Side-chain replacements in a minibinder against an AraC effector-binding domain

A phenylalanine projects from a helix in the middle of this site, and two helices of the starting 92-residue minibinder gather around it. The target is an AraC effector-binding domain-containing protein from Betaproteobacteria. Every structure and binding outcome here comes from prediction rather than experiment.

Target sequence: MEIQQTDVTPVIFTSKQLCLRDIGVFAAEQTPLLFAEIARHQLGINGPCIFVYYQVPQDAQSLFTLDICIPVSHPDAYAGDFACKTLAPIVCAVRHYQGPLTDLFNVGYAPLITEIQQSGRAFSGESREIYHLWESPESNNNQIEIQFGLIPN

Starting binder: SDRLSEEEVQFIIDFLEEYLEADDDNSDGAGVSREAVERIIRKLQRMADQGMSLRELIRAVKDALYDGGYDEEDVYYFLKRVIFALLYANQR

Predicted structure:
């Protein structure tokens, strides 16, 4: 099991509490706008797009919070319609996946979660998907990094 | 071992049954129909007698949703919720 601590990461971002069904529509709408804003304000892309999933207390009717984040080099001068923040470091279990979205769970998530459970480590409630390369849901070339936050020892 | 305990599998079944009892469009159901969720529950109940791994549970849910006509993103988001429910079950 690969464990890492992430770096402090300044990002431009957009956030929404939403149902799972709405993630695709939200991402398709907002991600291009974030990239356009980076270019317009010359914020400087400094890494791949990051989806940050924040869990709320478990019940069947809860919405969850998704932040769509893009790392930027020059956040300080930003005064536009989105917001900048700094993603705090997390300690996380990491797995890299290449392929279509349909296999992400069986090849990416399942082995990673099994390793976490066998280790006795506890999930912090934050997970991240890092889209190092994204083409389409069916592409064999997508490169996605899964990060499950862990409660520190 | 990568096998889920009977308690973990039953927790997922109970979570899905609680999901069926929600009558609010605001529920975190990812747009999955009552009929699709009922099919998933029946499939998991059949498999629980033989034991299953997390990978087998994920595959069973994925297959049931594809049979219901859901696309890759719908399946992904529904599985995300199931995975989080399982992680919370382990925390008690």
């Amino acid at each position: 099991m690969e464990i890492q601590q992430t770096d402090v990461t300044p990002v431009i971002f957009t956030s929404k509490q939403l149902c799972l069904r709405d993630i695709g529509v939200f991402a398709a709408e907002q991600t291009p706008l974030l990239f356009a804003e980076i270019a317009r304000h010359q914020l400087g892309i400094n890494g791949p797009c990051i989806f940050v999933y924040y869990q709320v207390p478990q019940d069947a009717q809860s919405l969850f919070t998704l932040d769509i984040c893009i790392p930027v080099s020059h956040p300080d001068a930003y005064a536009g319609d989105f917001a900048c923040k700094t993603l705090a470091p997390i300690v996380c279990a990491v797995r890299h996946y290449q392929g279509p979205l349909t296999d992400l769970f069986n090849v990416g998530y399942a082995p990673l979660i099994t390793e976490i459970q066998q280790s006795g480590r506890a999930f912090s409630g934050e997970s991240r998907e890092i889209y190092h390369l994204w083409e389409s849901p069916e592409s064999n070339n997508n490169q996605i990094e899964i990060q499950f936050g862990l409660i520190p020892n | 071992s990568d096998r889920l305990s009977e308690e973990e599998v039953q927790f997922i079944i109970d979570f899905l049954e609680e999901y069926l009892e929600a009558d609010d469009d605001n529920s975190d159901g990812a747009g999955v129909s009552r009929e699709a969720v009922e099919r998933i529950i029946r499939k998991l109940q059949r498999m629980a007698d033989q034991g299953m791994s997390l990978r087998e549970l994920i595959r069973a849910v994925k297959d049931a949703l594809y049979d219901g006509g859901y696309d890759e993103e719908d399946v992904y988001y529904f599985l995300k919720r199931v995975i989080f429910a399982l992680l919370y079950a382990n925390q008690r």

1. The binder receives Y19E in helix 1 and L54M in helix 3. Predicted affinity increases greatly. Position 19 still touches target A60, and M54 keeps the leucine's nonpolar partners, target A110 and I113. Elsewhere, binder F15 and F84 gain contact with target L20, which may help, but neither replacement can be credited alone. Both are kept.

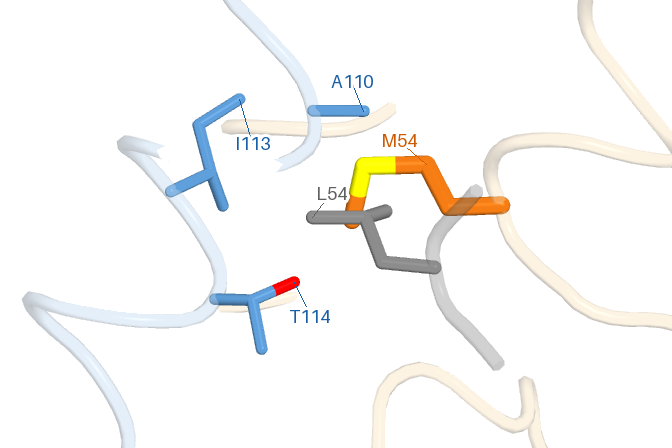
L54M beside target A110, I113 and T114, with the old side chain gray, the new one orange and target residues blue. In every panel, a dashed line is a polar contact in that particular model; the discussion ignores those that don't recur across predictions.

2. L79K, in helix 4, gives a far poorer predicted binder than the best design so far. The leucine rests against target F105, while the lysine variant cannot be placed reliably. A charge is probably costly against this nonpolar ring. L79 stays.

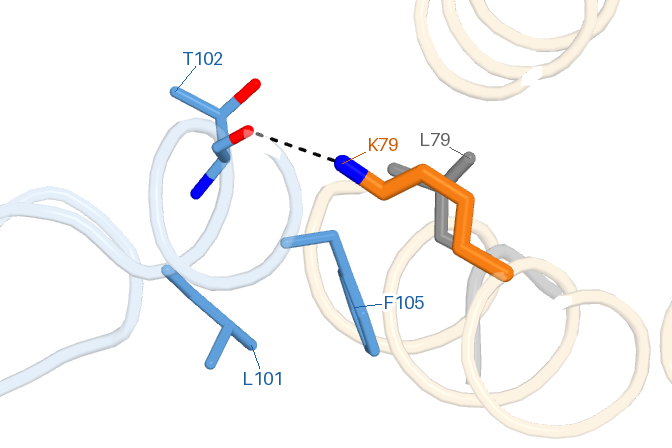
L79K with target L101, T102 and F105.

3. Q91S, at the end of helix 4, is predicted to strengthen binding. The glutamine lies against target F123, whereas the serine meets target I113. A long polar side chain may suit this hydrophobic patch poorly. S91 is carried forward.

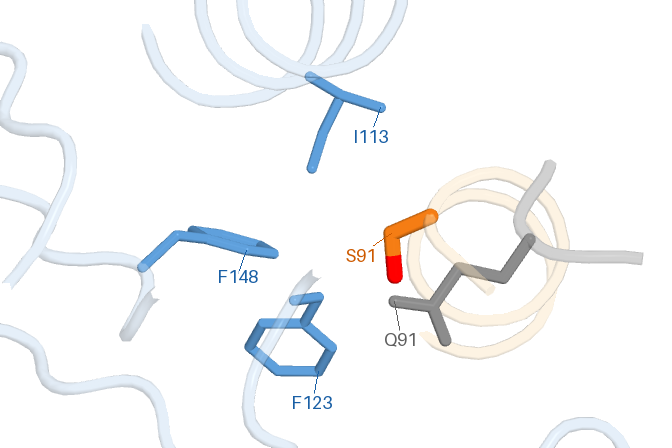
Q91S with target I113, F123 and F148.

4. E18P in helix 1, paired with Y76F in helix 4, is strongly disfavored by the calculation. Proline removes a like-charge approach to target D59 but tends to disrupt helices. F76 keeps the contacts with target L101, L104 and F105, yet lacks the hydroxyl that bonds to target Y131. The binder shifts, and either replacement could be responsible. Both are dropped.

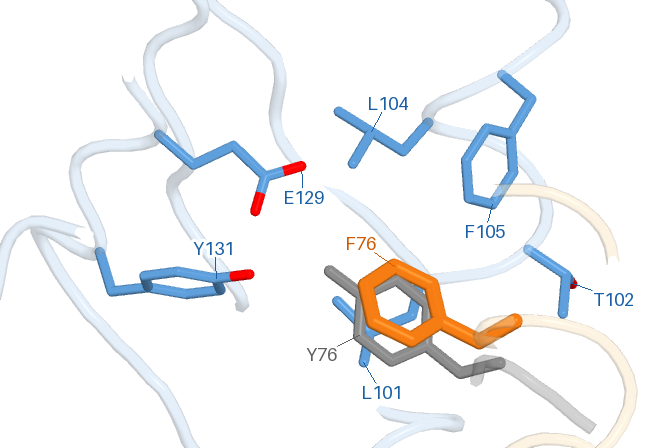
Y76F with target L101, L104, F105 and Y131.

5. This step combines E73D, I83L and L86F, all in helix 4, and yields a better predicted binder. The shorter D73 settles against target P137, which the glutamate only grazes. Position 83 stays on target F105, and position 86 has no consistent partner either way. Binder Y66 and E72 gain hydrogen bonds to target E138, and binder L87 reaches F105. The individual contributions are unresolved, and all three replacements are kept.

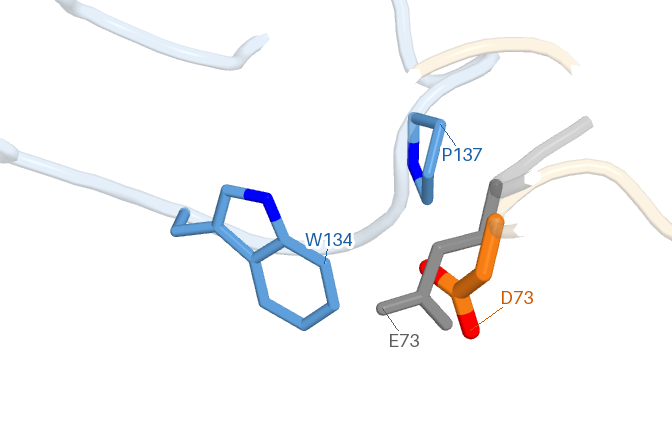
E73D with target W134 and P137.

6. With R55Q in helix 3 and F84Y in helix 4, predicted affinity decreases sharply. Q55 hydrogen-bonds to the backbone of target N106, which the arginine hardly reaches. Y84 bonds to target S127 but leaves target L20, Y53 and F105. The binder moves, and its F15 loses target L20, D59 and A60. The new bonds apparently do not repay the lost packing, and neither replacement is kept.

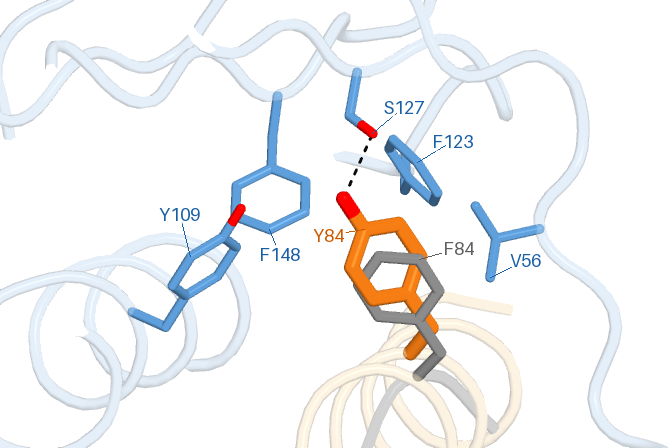
F84Y with target V56, Y109, F123, S127 and F148, the old binder overlaid on the new pose.

7. S91F leaves predicted binding about the same. The ring retains target I113 and adds target I116, F123 and F148. The contacts do not explain why this extra packing brings no gain. S91 remains.

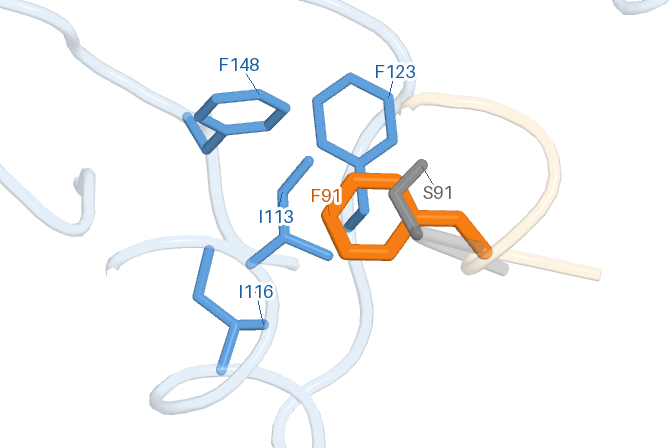
S91F with target I113, I116, F123 and F148.

8. I41V in helix 2, together with K80R and R81L in helix 4, is predicted to impair binding severely. Position 41 lies away from the interface. R80 keeps the salt bridge to target E129 but loses the lysine's hydrogen bonds to target Y53 and Y131. L81 holds target L20 and gives up target R21, and the pose changes. The lost bonds are a plausible cause, though this step cannot isolate them. All three are discarded.

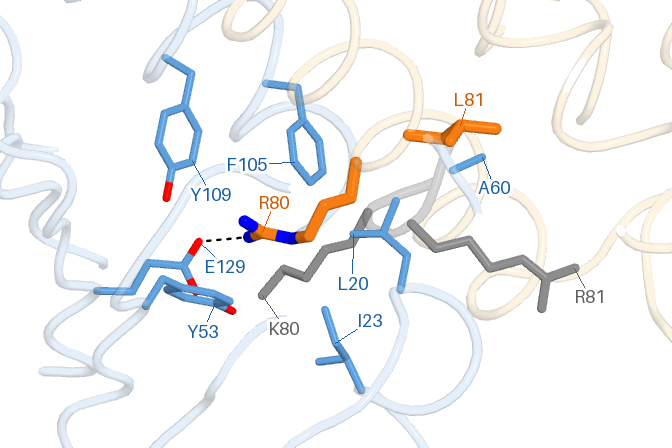
K80R and R81L with target L20, I23, Y53, F105 and E129.

9. G29W, in a binder loop, makes a much poorer predicted binder. The glycine only brushes target V25, and the tryptophan finds no lasting contact. The binder repositions, taking its F15 off target L20 and A60. The loop may need glycine's small size or flexibility, and G29 is retained.

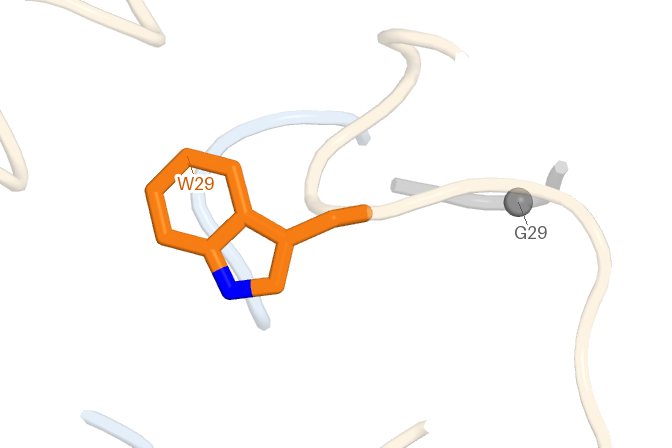
G29W, the old binder overlaid on the new pose, with no target residue near enough to draw.

10. K80R on its own is predicted to weaken binding greatly. The lysine runs past target I23 and F105 to bond with target Y53, Y131 and E129. With arginine, no dependable pose emerges. Taken with step 8, this suggests that the polar cluster fits a compact ammonium group and that positive charge alone is insufficient. K80 stays.

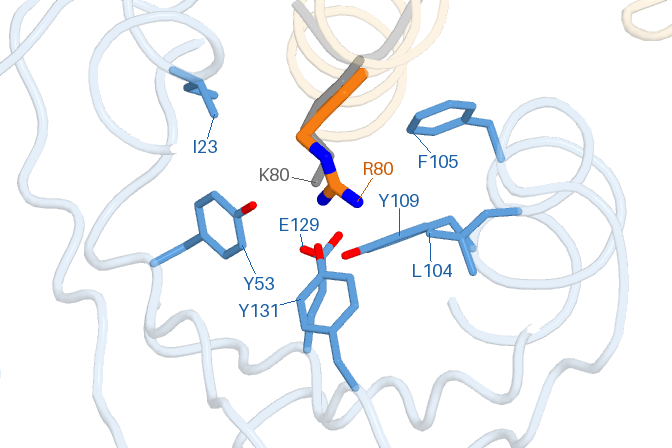
K80R, overlaid on the earlier design's pose, with target I23, Y53, F105, E129 and Y131.

11. F84Y is now tested singly, and the calculation strongly disfavors it. The tyrosine again bonds to target S127 and loses target L20 and F105 as the binder shifts. In the best design so far, binder Y88 already bonds to S127, so the added hydroxyl may compete with it and pull the ring out of place. F84 stays.

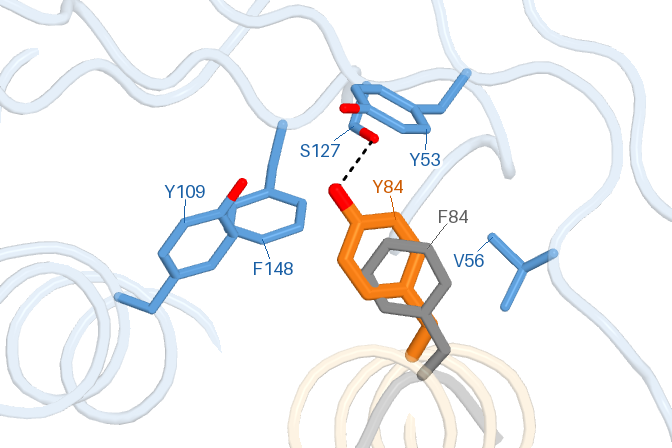
F84Y with target Y53, V56, Y109, S127 and F148, the old binder overlaid on the new pose.

12. After Y77A in helix 4, predicted affinity decreases steeply. The tyrosine covers target I23 and G24, while the alanine touches target L20 in an altered pose that costs binder F15 its usual partners. The large ring probably helps set the binder's orientation, and it is retained.

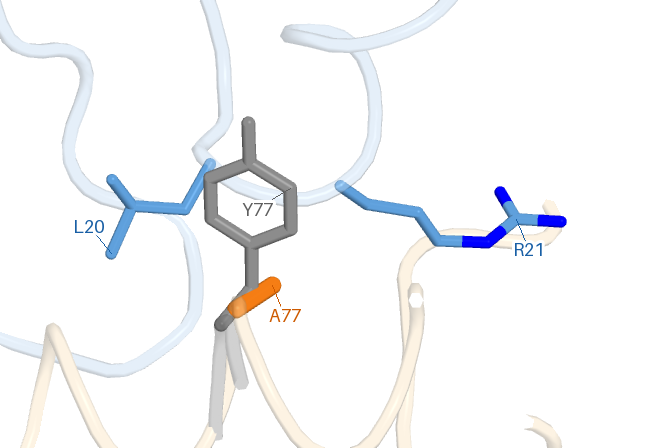
Y77A with target L20 and R21, the old binder overlaid on the new pose.

13. F15V, in helix 1, is predicted to impair binding heavily. The phenylalanine spans target L20, D59 and A60, whereas the valine variant has no trustworthy placement. Valine is likely too short to bridge them, and it is also less suited to a helix. F15 remains.

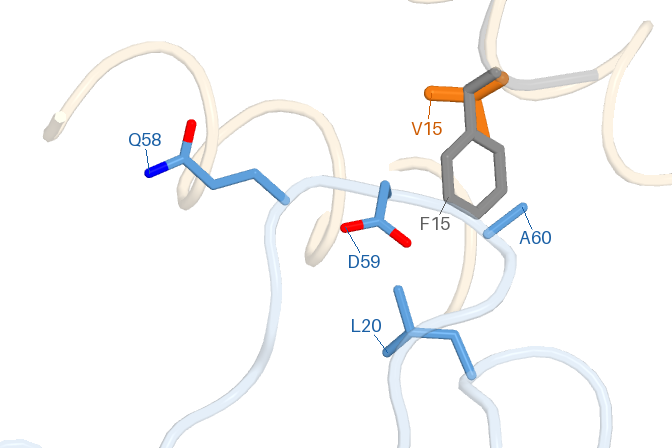
F15V, overlaid on the earlier design's pose, with target L20, Q58, D59 and A60.

14. F15L in helix 1, with E72I and R81K in helix 4, produces a far poorer predicted binder. Beforehand, F15 and R81 share target L20, and E72 lies against target P137 while bonding to the backbone of target E138. The variant's pose is too uncertain to read. Isoleucine's side chain cannot form that bond, but any of the replacements could contribute. None is kept.

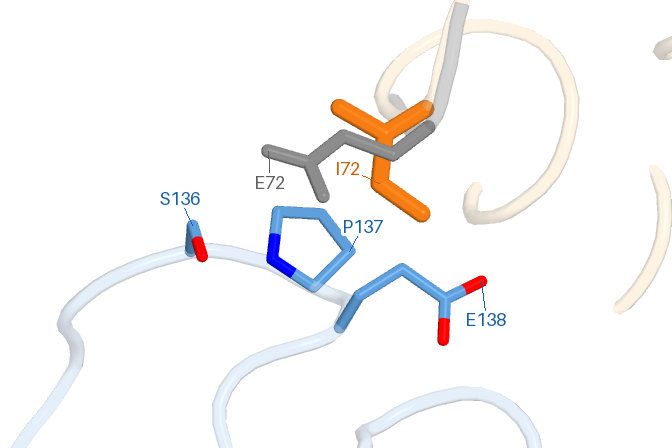
E72I, overlaid on the earlier design's pose, with target S136, P137 and E138.

15. Y76L and F84Y, both in helix 4, are predicted to weaken binding by a wide margin. L76 keeps target F105 but loses target L101 and P137. Y84 once more bonds to target S127 in a displaced pose. Since F84Y is strongly disfavored alone, the effect of Y76L is unknown. Both are dropped.

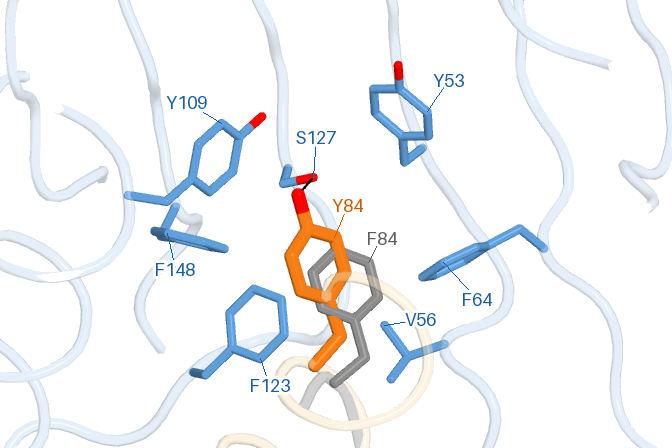
F84Y with target V56, F64, Y109, F123, S127 and F148, the old binder overlaid on the new pose.

The best design overall comes from step 5 and carries Y19E, L54M, E73D, I83L, L86F and Q91S. It is a far better predicted binder than the start, with a confidently modelled interface.

Final binder: SDRLSEEEVQFIIDFLEEELEADDDNSDGAGVSREAVERIIRKLQRMADQGMSMRELIRAVKDALYDGGYDEDDVYYFLKRVLFAFLYANSR

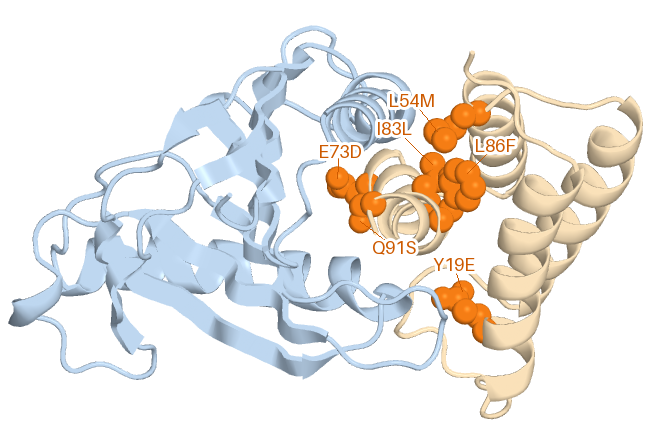
The final complex, with the target pale blue, the binder pale orange and side chains that differ from the start as orange spheres.

The predictions favor a binder whose helix 4 surrounds target F105 with aromatic and aliphatic side chains, here Y76, L79, L83, F84 and L87. Single replacements support leucine at binder position 79, a ring without a hydroxyl at 84, a large side chain at 77, and lysine at 80 to engage target Y53, E129 and Y131. On one flank, binder F15 links target L20 to the loop at D59 and A60. On the other, the favored design sets polar K62, Y66, E72 and D73 around target P137 and E138. Binder position 91 accepts either serine or phenylalanine.

In the binder, the calculation disfavors lysine at 79, arginine at 80, tyrosine at 84, small side chains at 15 and 77, and tryptophan for the loop glycine at 29. It favors preserving the central packing and the pose over adding a hydrogen bond that displaces them.